User: A tryptophan on one of the target's strands stands out in this site, among hydrophobic side chains and scattered charges. The target is a peptidase S24/S26A/S26B/S26C domain-containing protein from Chelatococcaceae.

Target sequence: MVLDPDMASEVVFVPLLEVIASAGPGIENSNPIAKDHLPFPRRWLEQLNLPVEFARFLDSRGDSMTETIKEDAICLSDIRWQRPRLDAIFVVVHNNDVRIKRIGRGMEGRVTLISDNPRYETETLTEPEARSLKIAGRVVWAGGRI

Starting minibinder: DETWWMFAFDDDGNPVRFEFRYDPDNDEITFRVVDSEFRPPERDVRIFIEFMRRFLRRRREAERRDDD

Predicted complex (target, then binder):
Amino acid sequence: MVLDPDMASEVVFVPLLEVIASAGPGIENSNPIAKDHLPFPRRWLEQLNLPVEFARFLDSRGDSMTETIKEDAICLSDIRWQRPRLDAIFVVVHNNDVRIKRIGRGMEGRVTLISDNPRYETETLTEPEARSLKIAGRVVWAGGRI
Amino acid sequence: DETWWMFAFDDDGNPVRFEFRYDPDNDEITFRVVDSEFRPPERDVRIFIEFMRRFLRRRREAERRDDD
């Protein structure tokens, strides 16, 4: 009803990835049975410079990125980003656990995973942990509960 | 009812913050733009309301299963 056929050029449908820690595999495999798609304004993706084929929504649980990303947010990621940049927010995968973190460098150039919520401590990765860390995309937009 | 915030972009590409309230009993979403007089095109708002309806329904379904 809200989305009728004459709006087809103004809407895009973006996959929503399901991240279930108990289900285990990486972002592309966290819900292999079915992926939902969510409608999104085409103009908003254009303002983000994000082609729809690289856009993915992620249901983010928890409050680790508050107040940058509200508690239990939905995030929009750009999957073209598979390598970290300092001070950017990424979807990271480690041991089939998918998390949203800001990536930084600590003393001695060690990779750090930063939660913007000060209740959480910054995680400094060992070299083996950094090697097994996978970047599944960069978070470019988010919304959350108040 | 649930209240959400998120941001979108005005015509110049500047982020503006929206607050949305979803009433699941009436399947109604209301919104307001926070700290800005920008009014997004009605059709973009309608698309986003449908986004919110689908996402929130899906999240509630997942929460019921996880609570067991």
């Amino acid at each position: 009803m809200v989305l009728d056929p004459d709006m087809a050029s103004e809407v895009v449908f973006v996959p929503l990835l399901e991240v279930i820690a108990s289900a285990g595999p990486g972002i592309e495999n966290s819900n292999p049975i079915a992926k939902d798609h969510l409608p999104f304004p085409r103009r908003w993706l254009e303002q983000l410079n994000l082609p729809v084929e690289f856009a993915r929504f992620l249901d983010s649980r928890g409050d680790s990125m508050t107040e940058t990303i509200k508690e239990d947010a939905i995030c929009l990621s750009d999957i073209r980003w598979q390598r970290p940049r300092l001070d950017a927010i990424f979807v990271v995968v480690h041991n089939n656990d998918v998390r949203i973190k800001r990536i930084g460098r600590g003393m001695e150039g060690r990779v750090t995973l930063i939660s913007d919520n000060p209740r959480y401590e910054t995680e400094t990765l060992t070299e083996p942990e950094a090697r097994s860390l996978k970047i599944a995309g960069r978070v470019v937009w988010a919304g959350g509960r108040i | 009812d649930e209240t959400w915030w998120m941001f979108a972009f005005d015509d110049d590409g500047n982020p503006v913050r929206f607050e949305f309230r979803y009433d699941p009993d009436n399947d109604e979403i209301t919104f307001r733009v926070v700290d800005s007089e920008f009014r997004p095109p009605e059709r973009d708002v309608r698309i986003f309301i449908e986004f919110m309806r689908r996402f929130l329904r899906r999240r509630r379904e997942a929460e019921r299963r996880d609570d067991d």

How does the binder sit there?

Expert: Its first strand pairs with the target strand carrying that tryptophan, Trp141, while its helix lies across target Pro41, Phe57 and Ile74. All structures and substitution effects here are inferred from computation, not measured.

User: Does the W4E candidate retain, exceed or fall short of the starting design's binding?

Expert: It is predicted to retain it. Binder Trp4, in the first strand, rests against target Gly144 and Arg145. Glutamate touches target Ile146 instead, and binder Thr3 loses its backbone hydrogen bond there. The tryptophan seems dispensable, though the starting design remains the current lead.

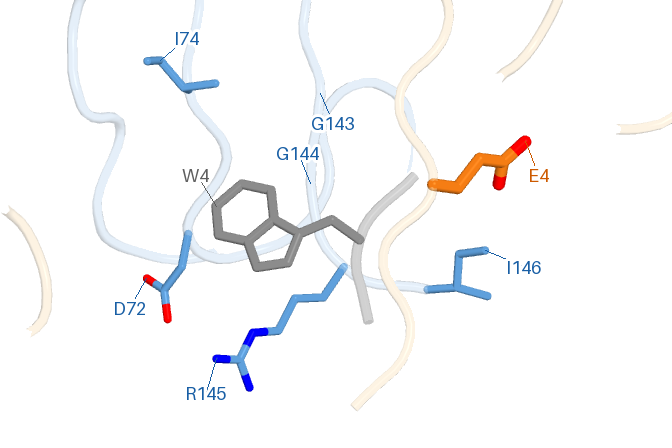
W4E beside target Gly144, Arg145 and Ile146, with the old side chain gray, the new one orange and target residues blue. Here and below, any dashes link polar atoms that lie close in one sampled model; a bond that most other predictions lack is treated as absent in the text.

User: Is M6I with D44N favourable or unfavourable?

Expert: Unfavourable, as modelled. On the strand, Ile6 keeps methionine's contact with target Trp141 and adds target Trp44. On the helix, Asn44 loses aspartate's salt bridge to target Arg43 and its contact with Trp44. The missing charge may be responsible, but neither substitution is isolated.

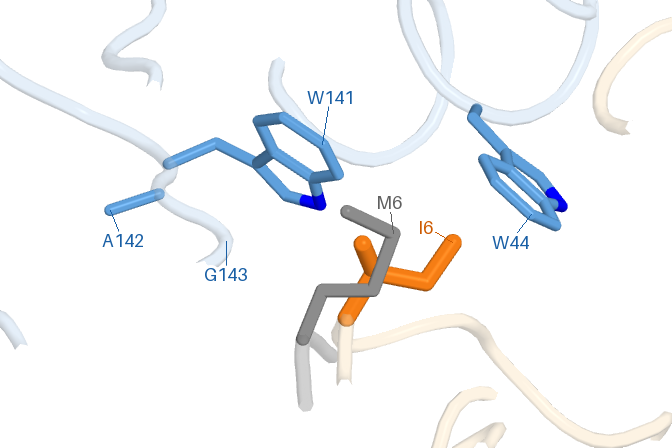
M6I near target Trp44 and Trp141.

User: Which way do E2D and D44V push binding?

Expert: Sharply downward, in the prediction. Binder Glu2 only grazes target Arg145, whereas Asp44 pairs with target Arg43, which valine cannot do. The candidate has no reliable placement, so there are no new contacts to interpret.

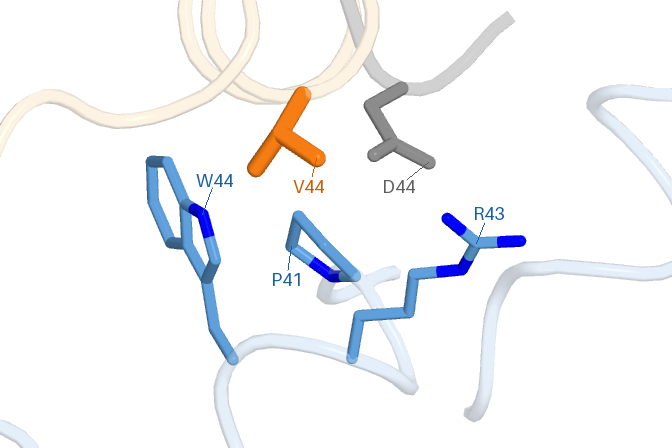
D44V with target Pro41, Arg43 and Trp44.

User: What is the expected effect of F9H with I47Y?

Expert: Essentially none. On the strand, His9 trades phenylalanine's contact with target Trp141 for a backbone hydrogen bond to target Val140. On the helix, Tyr47 keeps isoleucine's contacts with target Met7, Glu10 and Val11, loses Pro41 and hydrogen-bonds to Glu10. Gains and losses may cancel.

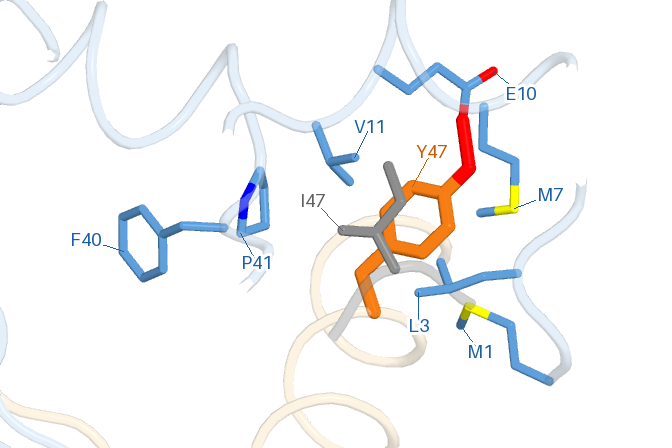
I47Y among target Met7, Glu10, Val11 and Pro41.

User: How does E19Y with F51Y compare with the current lead?

Expert: Its predicted binding falls short. Binder position 19 skims target Ile146 either way. Phe51, on the helix, nestles among target Leu38, Pro39, Phe40, Phe57 and Ile74, but tyrosine keeps only Pro39. A hydroxyl probably suits this hydrophobic patch poorly.

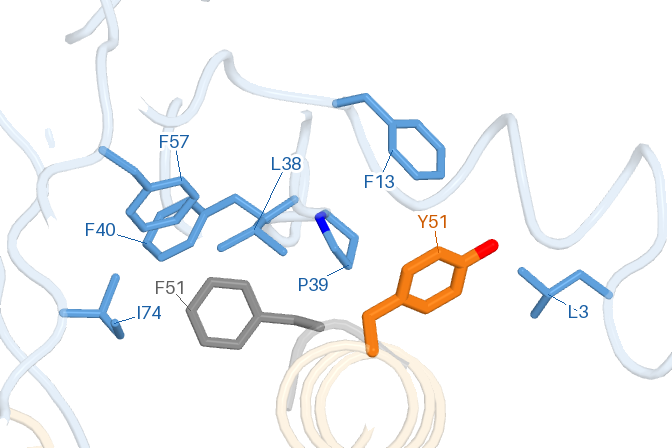
F51Y among target Leu38, Pro39, Phe57 and Ile74.

User: Is R59K favourable?

Expert: It looks neutral in the prediction. The helix's Arg59 forms a salt bridge with target Asp59 and touches target Asp72. Lysine, also positive, bridges to both without evident benefit.

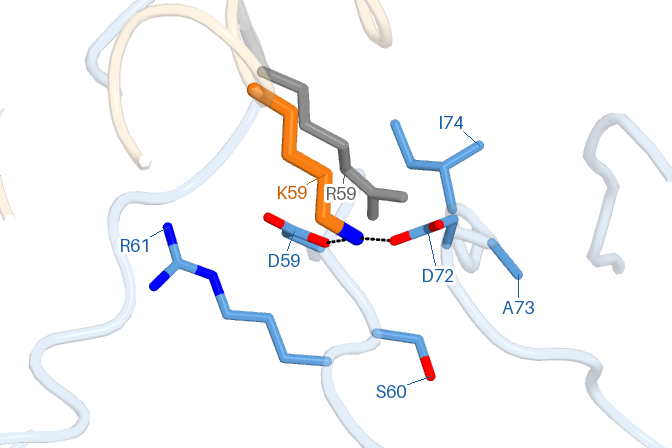
R59K near target Asp59 and Asp72.

User: In which direction does D44E move binding?

Expert: Predicted binding stays put. The longer glutamate keeps the salt bridge to target Arg43 and adds a hydrogen bond to target Trp44. Either acid seems to serve.

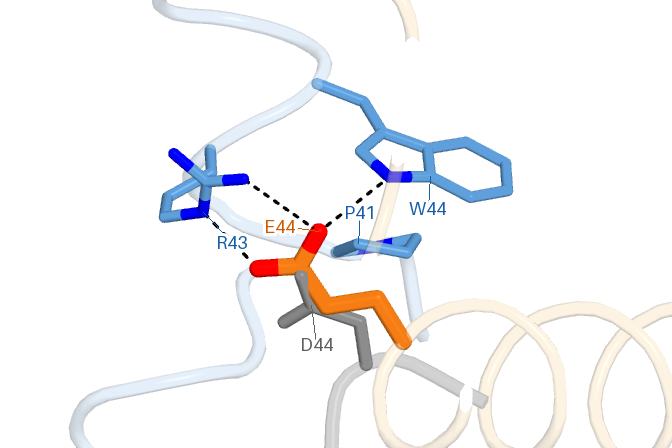
D44E with target Pro41, Arg43 and Trp44.

User: What should I expect from W4F?

Expert: It is expected to enhance binding, and becomes the current lead. The smaller ring keeps tryptophan's contact with target Arg145 and gives up Gly144. Those contacts do not explain the gain.

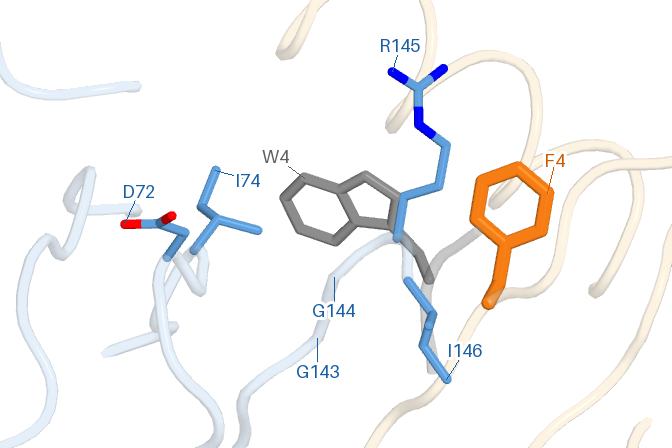
W4F beside target Gly144 and Arg145.

User: Does D11Y with F38S match, exceed or trail the current lead?

Expert: It matches it in predicted binding. Both positions lie in binder loops, where Asp11 makes a backbone hydrogen bond to target Arg138 and Phe38 brushes target Gln47. Neither replacement holds a lasting contact. The binder shifts, bringing its Phe9 and Phe18 against target Trp44, which may compensate.

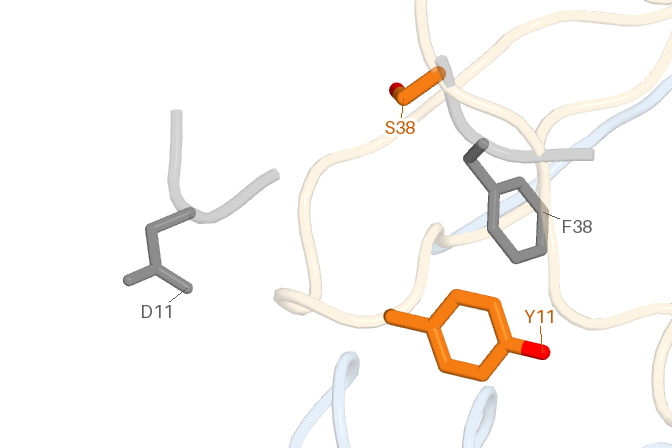
D11Y and F38S, with the old binder overlaid on the new placement and no target residue near enough to draw.

User: Are F55R and A62L together favourable or unfavourable?

Expert: Favourable, as computed, and both are carried forward. The helix's Phe55 touches target Leu38, Asp59 and Ile74. Arginine keeps Ile74, forms salt bridges with target Asp59 and Asp72, and hydrogen-bonds to the backbone of Asp72 and Ala73. A positive charge plausibly suits this acidic rim better than a ring. Position 62 makes no persistent contact before or after, though Leu62 could contribute indirectly.

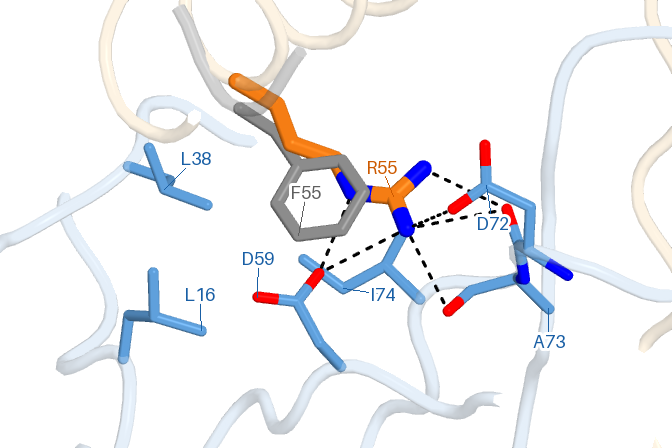
F55R near target Asp59, Asp72, Ala73 and Ile74.

User: Where do E2H and I47P send binding?

Expert: Far downward, by prediction. His2 loses glutamate's contact with target Arg145. Binder Ile47 lies against target Met7, Glu10, Val11, Phe40 and Pro41, while proline reaches only Met7. Lacking a backbone amide hydrogen, proline may also distort the helix.

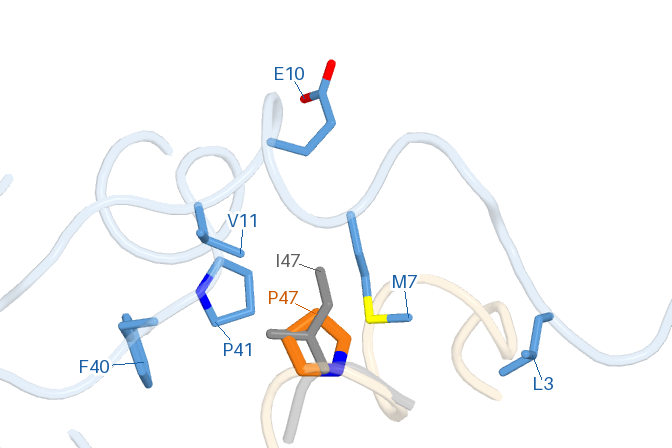
I47P among target Met7, Val11, Phe40 and Pro41.

User: What is the expected effect of F7L with A8I?

Expert: No appreciable change. Leu7 loses phenylalanine's contact with target Thr68 but rests against target Ala142 and keeps the backbone hydrogen bond to it. Position 8 stays at the fringe of target Trp141. Preserved strand pairing may explain the tolerance.

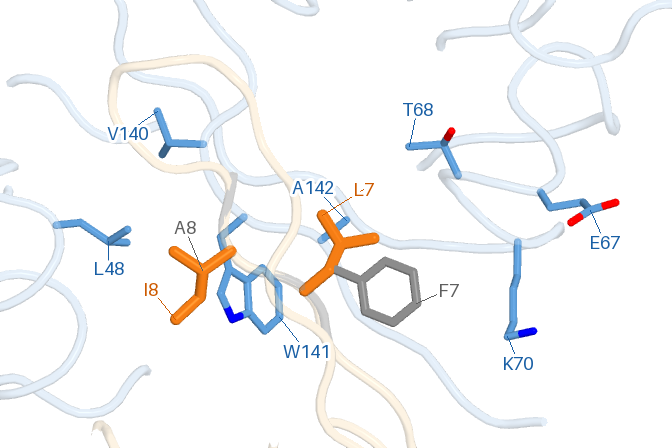
F7L and A8I near target Thr68, Trp141 and Ala142.

User: How does F4N with F9H measure against the current lead?

Expert: It is predicted to fall far short. Asn4 only grazes target Arg145. In the current lead, binder Phe9 tucks among target residues including Ile69, Ile89, Val139 and Trp141, with a backbone hydrogen bond to Val140. His9 touches only target Leu48, and binder Phe7 loses its backbone bond to target Ala142. F9H was tolerated earlier, when Phe9 was less enclosed, so the damage may depend on that setting or on F4N.

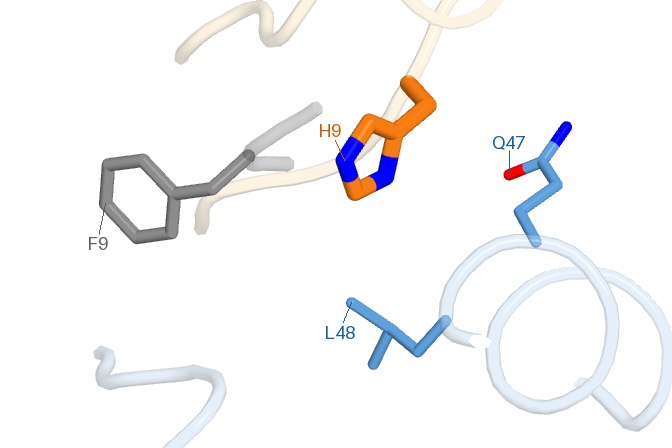
F9H near target Gln47 and Leu48, with the old binder overlaid on the new placement.

User: Is W5Y favourable?

Expert: It is modelled as unfavourable. Binder Trp5 spreads over target Ile69, Lys70, Ala73 and the stretch from Ala142 to Ile146. Tyrosine keeps the backbone bond to target Gly144 but loses Ile69, Ala73 and Ala142, suggesting that the larger ring fills this surface better.

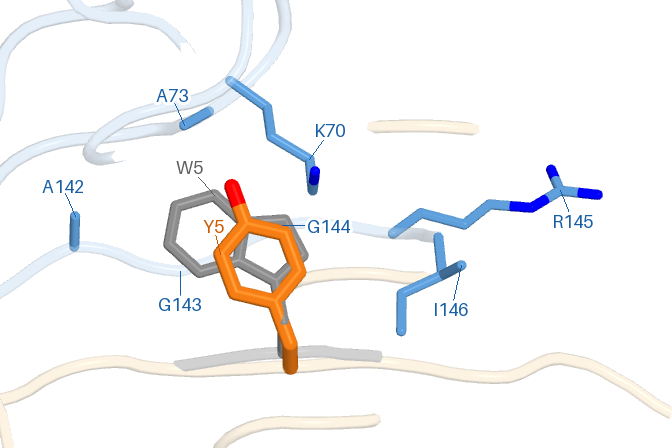
W5Y among target Lys70, Ala73, Ala142 and Gly144.

User: Which way does P40I push binding?

Expert: Downward, as computed. Both residues touch target Trp44 from the loop before the binder's helix, but the helix loses contacts with target Met7, Pro39 and Phe40. Proline's rigidity may help position it.

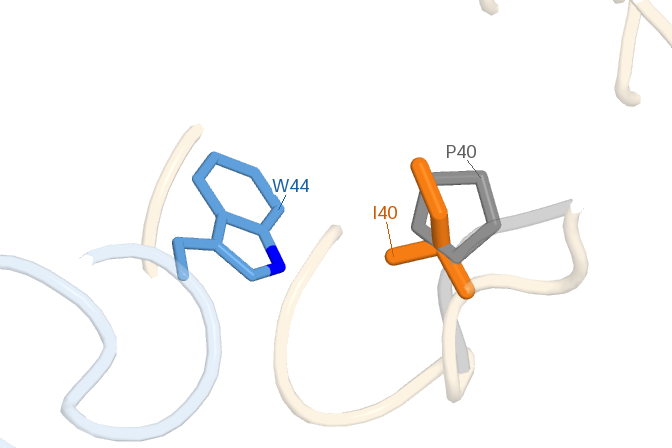
P40I beside target Trp44.

User: What is expected of F51L with R59I?

Expert: Enhanced predicted binding, so this candidate becomes the current lead. Leu51 keeps phenylalanine's contacts with target Leu38, Pro39 and Phe57, exchanging Ile74 for Trp141. Ile59 gives up the salt bridge to target Asp59, which binder Arg55 still engages. Leucine may fit the patch better, but the two effects cannot be separated.

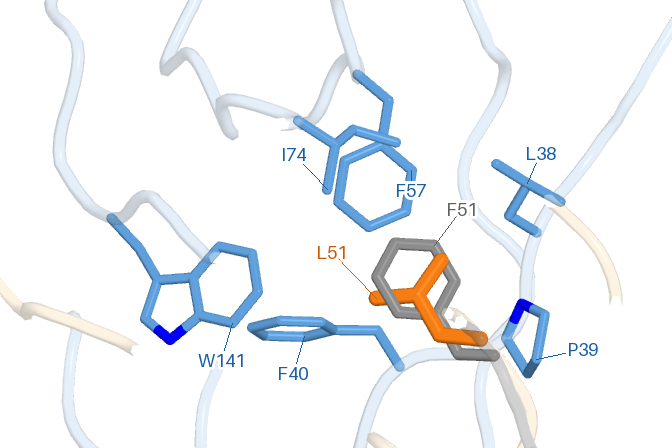
F51L among target Leu38, Pro39, Phe57 and Trp141.

User: Does L51R with R53L retain that binding, exceed it or fall short?

Expert: It falls well short in the prediction. Arg51 keeps target Leu38 and Pro39 but loses Phe57 and Trp141, while binder position 53 has no stable contact either way. Placing a charge in the hydrophobic patch is the likely cost.

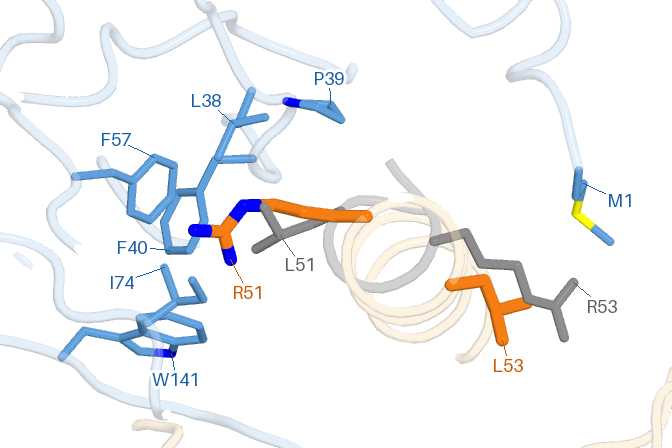
L51R among target Leu38, Pro39, Phe57 and Trp141.

User: Is P41T favourable or unfavourable?

Expert: It is predicted to be unfavourable. Proline and threonine alike merely skim target Arg43 from the binder's loop. Farther away, binder Phe9 loses target Ile69 and Trp141, and binder Asp11 loses its salt bridge to target Arg138. A looser loop might unsettle the fit.

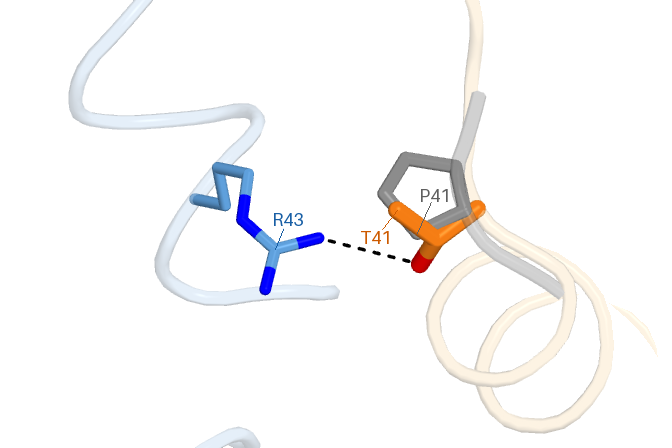
P41T near target Arg43.

User: Which design is best overall?

Expert: The one combining W4F, F51L, F55R, R59I and A62L. Its predicted binding is far better than the start's, and its interface is modelled confidently.

Final sequence: DETFWMFAFDDDGNPVRFEFRYDPDNDEITFRVVDSEFRPPERDVRIFIELMRRRLRRIRELERRDDD

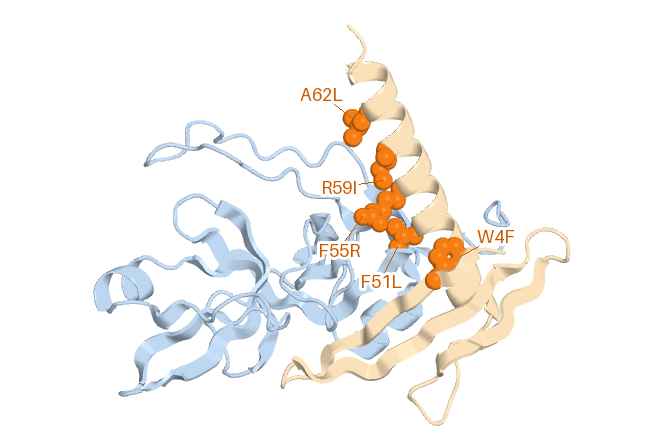
The final complex, with the target pale blue, the binder pale orange and side chains that differ from the start as orange spheres.

User: So what does this target want from a binder?

Expert: The predictions favour a strand paired with the target from Val140 to Ile146, carrying phenylalanine at binder position 4, tryptophan at 5 and a well-enclosed phenylalanine at 9. On the helix, they favour an acid at 44 facing target Arg43, a substantial side chain such as isoleucine at 47, leucine at 51 against target Phe57 and Trp141, and arginine at 55 facing target Asp59. With that arginine present, position 59 seems to need no charge.

They argue against shrinking binder Trp5 to tyrosine or replacing loop prolines 40 and 41. Less certainly, since these substitutions came in pairs, they also argue against losing the charge at 44, putting proline at 47, or putting a polar or charged group at 51.